# Substitutions in a nanobody against a YlxR domain-containing protein

The target was a YlxR domain-containing protein from Bacillota, possibly a single domain of it. The site considered here comprised β-strands, their adjoining loops and a neighbouring helix.

Target sequence: MKKIPMRMCVVTRERYPKMELLRIVKTSDGIVVDKTGKVNGHGCYIKRDIEVLNKARKNKILNRIFECDIDESIYEEIEKNID

Starting nanobody (VHH, 125 residues): EVQLVESGGGVVQPGGSLRLSCAASGFTFSDYSMYWYRQAAGIERELIAYIASGGATYYVDSVKGRFTISRDNSENTMYLQMNSLRAEDTGLYYCARGLYPYLVIFPSASSIDHWGQGTLVTVSS

Structure prediction before any mutation:
């Protein structure tokens, strides 16, 4: 049985099992909610939690990480993947 | 092979409505963000709306509140409901698919890897 990898959530700054997180990647073509783990690019992790996502939205955490404006449709897509 | 086939275009008076359809085949439709573009005479293709694989939607300001994008993954079909149509909405409407699954952000036209043939919408009195 393999250990479950741990990653840091950029919002809470705590580590969680990778399965409890969503990987968000900025590519040259846009932003991807990366379900495959295979997307190349500048990536970060957010806990699968609506309150955490709302904190990221309010504090513009993704804007800072990706150095670009983050359209609301991206937050809506992340929200639909929290389960 | 990937195919995108638009339908539902036609001639309508200002203030009228049309519903466009895009039938998709040759790929896992539910994994992709899908896009509507339009092209008026003498103008480059412009994005008007998209719907992400998870269902999130985006509209440019000029159509927001008048157009509604939707998808039916069981039928591999995307729709564009166009209400309160104006003369400036006249153009060729294209269905498009993004470069890879789960791409959400607003892509350029060069980030689209498949286009339909287009369906013509004419708004005239």
């Amino acid at each position: 049985m393999k250990k479950i990898p741990m990653r840091m959530c950029v919002v809470t700054r705590e580590r969680y099992p990778k399965m409890e997180l969503l990987r968000i990647v900025k590519t040259s073509d846009g932003i991807v909610v990366d379900k495959t783990g295979k997307v190349n690019g500048h990536g970060c992790y957010i806990k699968r939690d609506i309150e955490v996502l709302n904190k990221a939205r309010k504090n513009k955490i993704l804007n800072r990480i990706f150095e670009c404006d983050i359209d609301e449709s991206i937050y809506e897509e992340i929200e639909k993947n929290i389960d | 092979e990937v195919q995108l086939v638009e339908s539902g275009g036609g001639v309508v008076q200002p203030g009228g409505s049309l519903r466009l359809s895009c039938a998709a085949s040759g790929f896992t439709f539910s994994d992709y963000s899908m896009y509507w573009y339009r092209q008026a005479a003498g103008i480059e293709r412009e994005l008007i709306a998209y719907i992400a694989s998870g269902g999130a939607t985006y509209y440019v300001d000029s159509v927001k509140g008048r157009f509604t994008i939707s998808r039916d993954n069981s039928e591999n079909t995307m729709y564009l409901q166009m209400n309160s149509l104006r003369a400036e909405d006249t153009g060729l409407y294209y269905c498009a698919r993004g470069l890879y699954p789960y791409l959400v952000i607003f892509p350029s036209a060069s980030s689209i890897d498949h286009w339909g043939q287009g369906t013509l919408v004419t708004v005239s009195s």

All structures and effects on binding described here were computed, not measured. Residues are numbered sequentially along each chain, not by an antibody convention. Each step made one substitution in the best design so far and was compared with that design.

## The CDR2 and CDR3 loops

Step 1 made Ser53→His in CDR2. The starting nanobody could not be placed reliably on the target, so the contacts of Ser53, like those of all its residues, were unknown. Weaker binding was computed for the substitution, and the placement remained uncertain.

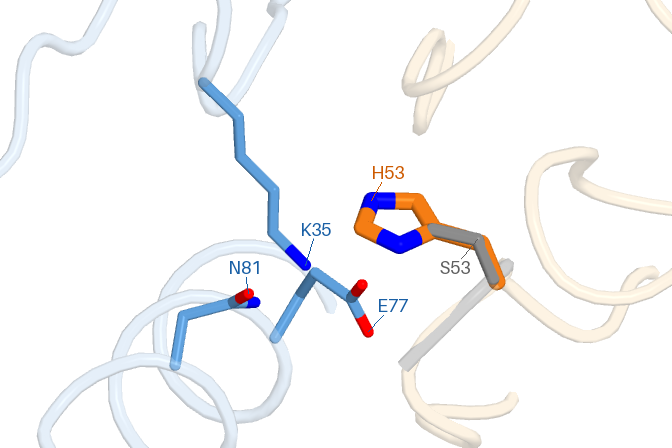
Binder Ser53→His, with the old side chain in gray, the new one in orange, and target Lys35, Glu77 and Asn81 in blue. Here and below, any dashes link polar atoms that lie close in one sampled model; a bond that most other predictions lack is treated as absent in the text.

In step 2, Gly54→Ile put a branched side chain on the next CDR2 residue. It yielded a binder predicted to be looser. No dependable binding geometry emerged to explain the result.

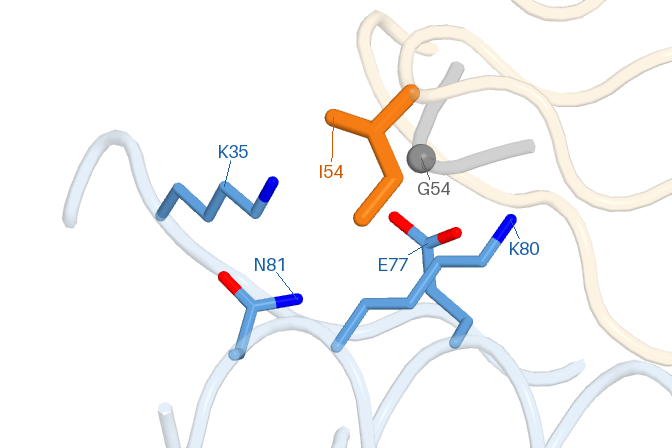
Binder Gly54→Ile with target Lys35, Glu77, Lys80 and Asn81.

Step 3, Ala52→Arg, introduced a long, positively charged side chain into CDR2. With the starting design as the baseline, it lowered predicted affinity. The arginine's partners could not be assigned.

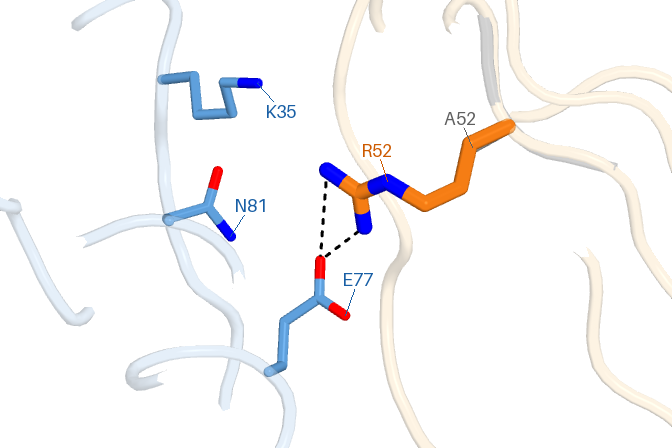
Binder Ala52→Arg with target Lys35, Glu77 and Asn81, the earlier binder superposed on the variant's pose.

Step 4 exchanged an aromatic ring in CDR3 for a small aliphatic group through Tyr102→Val. The computed result was weaker binding. The complex was too uncertain to show what the ring had offered.

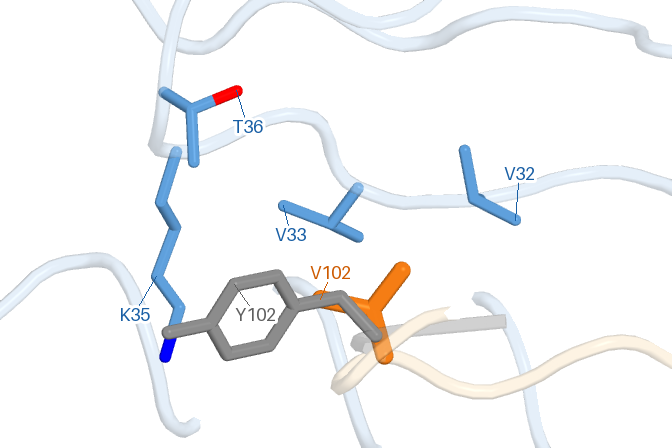
Binder Tyr102→Val with target Val32, Val33, Lys35 and Thr36.

Step 5, Tyr50→Leu, removed a ring and its hydroxyl from CDR2. The resulting nanobody was expected to bind more loosely, and its position on the target was unresolved.

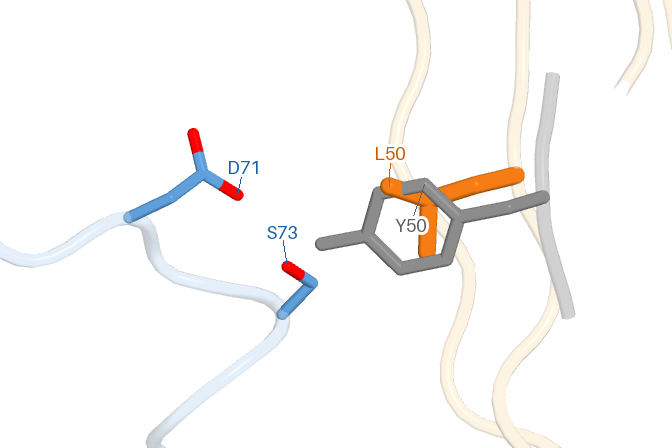
Binder Tyr50→Leu with target Asp71 and Ser73.

In step 6, Tyr100→Thr kept a hydroxyl in CDR3 but placed it on a much shorter side chain. Modelled affinity fell below that of the starting design, again with no trustworthy contacts to interpret.

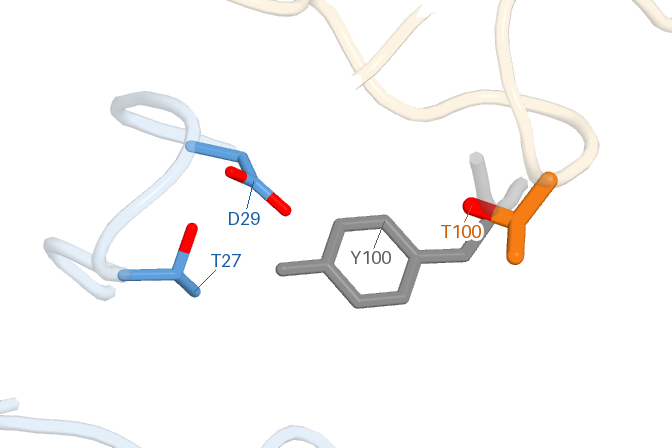
Binder Tyr100→Thr with target Thr27 and Asp29.

Step 7, Ile105→Leu, altered only the branching of a CDR3 side chain. Binding was computed to weaken. The orientation of the nanobody stayed in doubt, leaving the cause open.

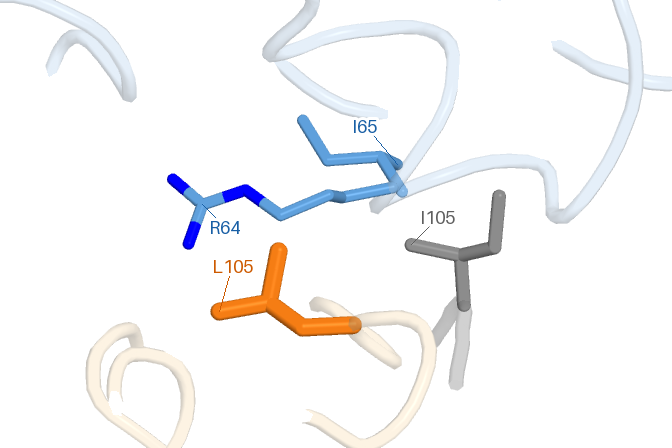
Binder Ile105→Leu with target Arg64 and Ile65, the earlier binder superposed on the variant's pose.

Step 8, Gly54→Ala, added a methyl group to CDR2 of the still unchanged starting design. It yielded a far tighter predicted binder and was carried forward. The complex was now well defined, with Ala54 packing against target Lys80 and hydrogen bonding through its backbone to target Glu77. Alanine may have steadied a loop that glycine left flexible, while fitting against the helix more easily than the bulkier isoleucine.

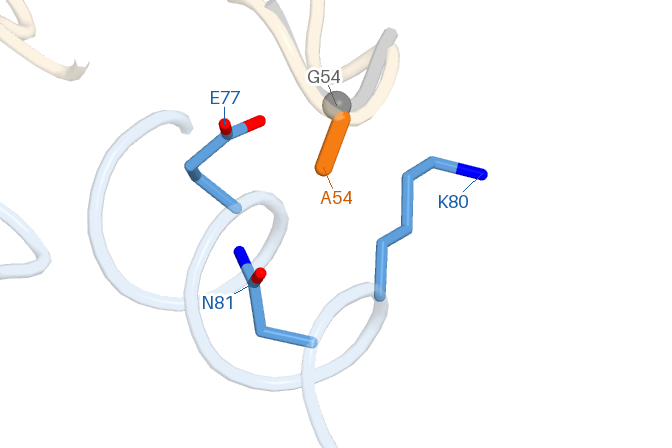
Binder Gly54→Ala with target Glu77, Lys80 and Asn81.

## CDR3 along the target strand

Step 9 made Val104→Tyr. The valine had formed a main-chain hydrogen bond with the backbone of target Ile31 and rested against target Ile74 and Glu77. Relative to the best design so far, predicted affinity dropped sharply. The variant could no longer be placed with confidence, suggesting that tyrosine was too large for the space between strand and helix.

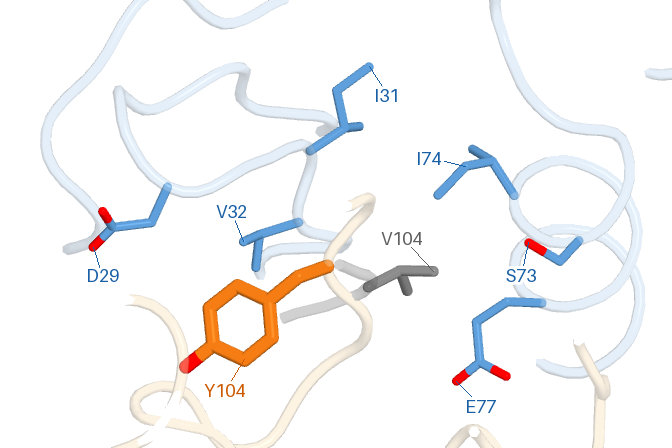
Binder Val104→Tyr with target Ile31, Ile74, Glu77 and nearby residues.

Step 10, Ile105→His, replaced a residue that had only grazed target Asp29. Tighter binding was computed, and the substitution was kept. His105 lay against target Ile74, although binder Phe106 lost its contact with target Lys26. A flat, polar ring may have suited this position better than either aliphatic isoleucine or leucine.

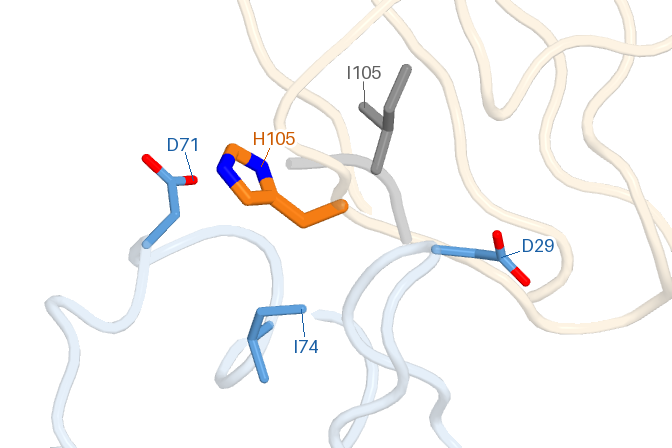
Binder Ile105→His with target Asp29, Asp71 and Ile74.

Step 11 applied Leu103→Glu to a side chain that had covered target Asp29 and Gly30. The product was predicted to be a much looser binder and had no reliable binding geometry. Exchanging nonpolar packing for a negative charge beside an aspartate was the likely cause.

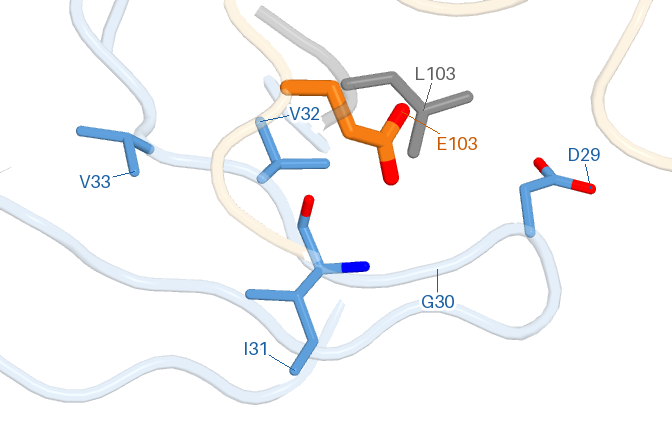
Binder Leu103→Glu with target Asp29 through Val33, the variant superposed on the earlier design's pose.

## CDR2 at the target helix

Step 12 made Ala54→Arg, at the residue that touched target Lys80 and bonded through its backbone to target Glu77. Against the best design so far, it lowered modelled affinity. Arg54 kept both interactions, packed against Glu77 and hydrogen bonded to the Lys80 backbone, but it also brought its charge close to target Lys35. Binder Ser53 and Gly55 lost their backbone bonds to Glu77. Repulsion and a disturbed loop probably outweighed the added contacts.

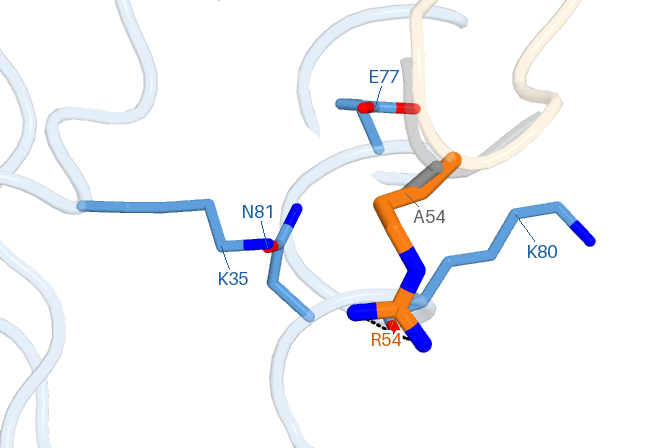
Binder Ala54→Arg with target Lys35, Glu77, Lys80 and Asn81.

## The flanks of CDR3

In step 13, Ser111→Asn replaced a serine that had hydrogen bonded to the backbone of target Asp29. The computation gave weaker binding. Asn111 preserved the bond and added packing against Asp29, but binder Tyr50 no longer packed against target Ser73, nor binder Tyr100 against target Val32. The larger residue may have shifted the nanobody at the expense of contacts elsewhere.

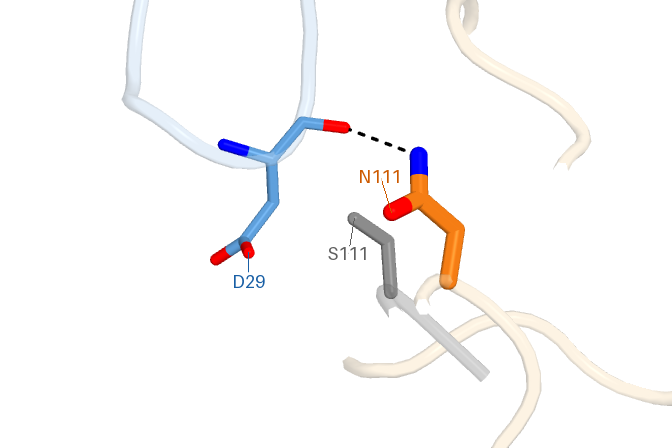
Binder Ser111→Asn with target Asp29.

Step 14, Ile112→Phe, changed a residue with no persistent contact with the target. It yielded a binder predicted to be far tighter and was retained. Phe112 likewise made no lasting contact. Elsewhere, binder Leu103 reached target Val32, and binder Phe106 regained target Lys26 and formed a backbone-to-backbone hydrogen bond with target Asp29. Binder Tyr100 lost its packing against Asp29 and Val32, and binder Ser111 its bond to Asp29. The benefit was presumably indirect, with the ring favoring a CDR3 shape that paired better with the target.

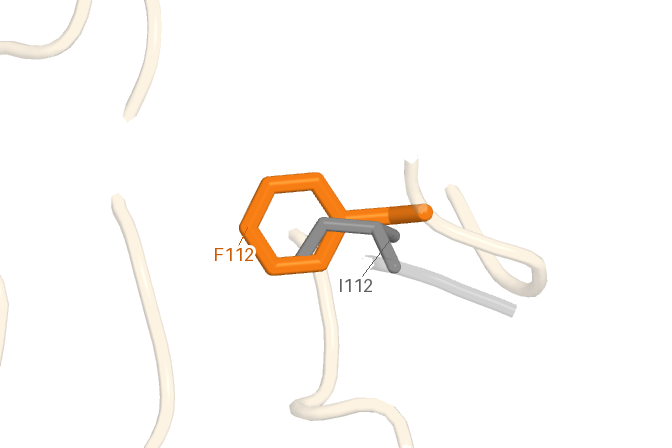
Binder Ile112→Phe, with no target residue near enough to be drawn.

Step 15 made Tyr100→Arg, where the tyrosine had hydrogen bonded to target Thr27 and Asp29. Expected affinity fell far below that of the best design so far. Arg100 formed a salt bridge with Asp29 but no bond to Thr27. Together with the threonine result, this suggested a need for a hydroxyl held at the reach of a rigid ring.

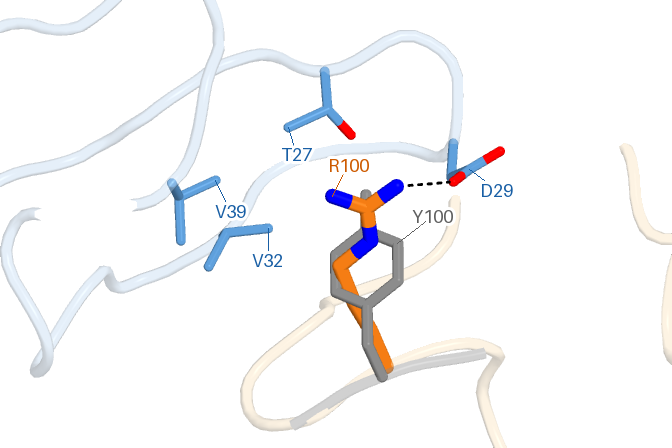
Binder Tyr100→Arg with target Thr27, Asp29, Val32 and Val39.

## CDR2 around target Glu77

Step 16, Ser53→Thr, altered a residue that had bonded to target Glu77 through both backbone and side chain. Weaker binding was computed. Thr53 kept both bonds, but binder Gly55 lost its backbone bond to Glu77 and binder Ala56 its packing against target Ser73. Even one extra methyl group appeared to crowd this turn.

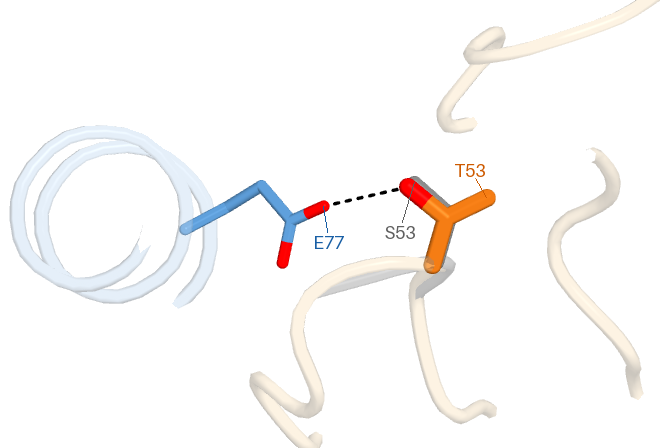
Binder Ser53→Thr with target Glu77.

Step 17 replaced the same Glu77-bonded serine through Ser53→Asp. This gave a much looser binder in the model. Asp53 formed a salt bridge with target Lys35, but sat near the like charge of target Glu77 and lost both bonds to it. Binder Ala54, Ala56 and Leu103 each gave up a packing contact as well. Repulsion probably disrupted a turn in which neither histidine nor threonine had matched serine.

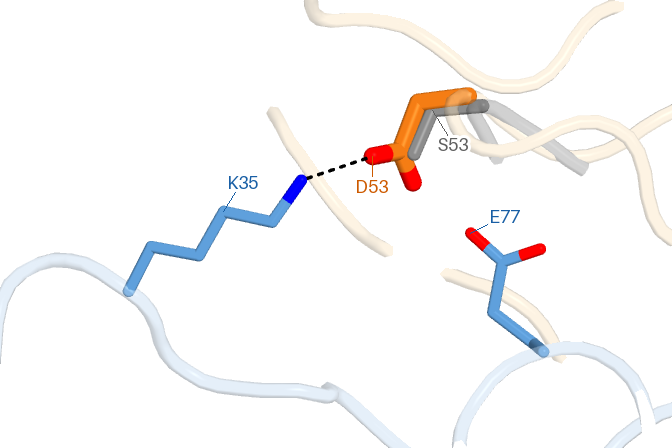
Binder Ser53→Asp with target Lys35 and Glu77.

Step 18 made Ala54→Glu. By then the alanine lay against both target Glu77 and Lys80, with its backbone bond to Glu77 intact. Relative to the best design so far, predicted affinity was greatly reduced, and the nanobody's placement became uncertain. Like isoleucine and arginine, glutamate may have been too large, with the added cost of a negative charge beside Glu77.

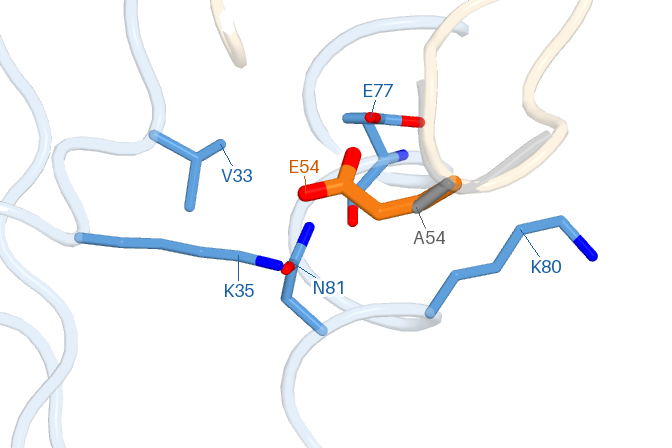
Binder Ala54→Glu with target Lys35, Glu77, Lys80 and nearby residues, the variant superposed on the earlier design's pose.

## CDR3 beside target Asp29

In step 19, Leu99→Ile reshaped a side chain that had rested against target Asp29. Much weaker binding was computed. Ile99 scarcely reached Asp29, while binder Tyr100 gained contact with target Val32. In CDR2, Tyr50 lost its packing against target Ser73 and Ala52 against target Glu77, and Ser53 exchanged its backbone bond to Glu77 for bonds to target Lys80. Branching nearer the backbone may have altered CDR3 enough to shift the whole nanobody along the helix.

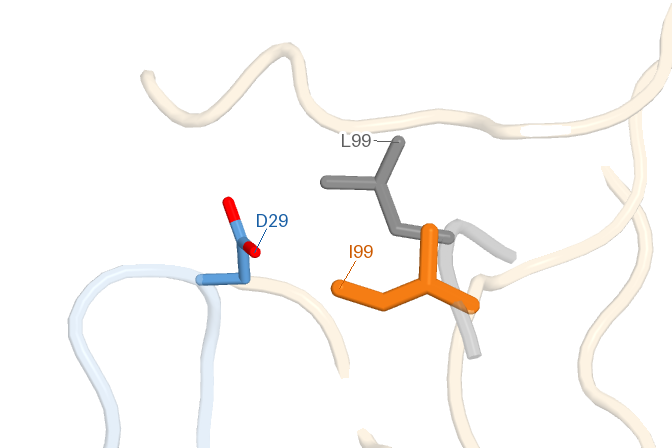
Binder Leu99→Ile with target Asp29.

## The whole interface

The best design overall carried Gly54→Ala + Ile105→His + Ile112→Phe. It was predicted to bind far more tightly than the starting design, through a confidently modelled interface.

Final sequence: EVQLVESGGGVVQPGGSLRLSCAASGFTFSDYSMYWYRQAAGIERELIAYIASAGATYYVDSVKGRFTISRDNSENTMYLQMNSLRAEDTGLYYCARGLYPYLVHFPSASSFDHWGQGTLVTVSS

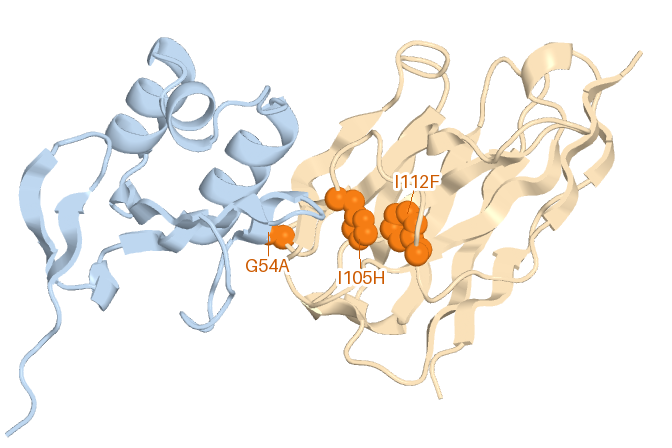
The final complex, with the target in pale blue, the binder in pale orange and the side chains that differ from the start as orange spheres.

At the target helix, the predictions favored a compact CDR2 turn whose backbone, from binder positions 53 to 56, hydrogen bonded to target Glu77. Serine at 53 and alanine at 54 were the best residues tried, and larger or charged replacements fared worse, especially acidic ones. Beside the turn, binder Tyr50 bonded to target Ser73 and binder Tyr58 lay against target Asp71.

Along the target strand and its loop, they favored CDR3 backbone pairing, from binder Val104 to target Ile31 and from binder Phe106 to target Asp29. The preferred binder side chains were leucine at 99 and 103 for packing, tyrosine at 100 for bonds to target Thr27 and Asp29, tyrosine at 102 against target Lys35, and a compact valine at 104 against target Ile74. Histidine at 105, serine at 111 and phenylalanine at 112 were also preferred, although none held a steady target contact in the final model.

The predictions argued against bulk at binder position 104, a negative charge at 103 and β-branching at 99. They also consistently favored preserving the hydrogen bonds to target Glu77 and Thr27 over trading them for a new salt bridge.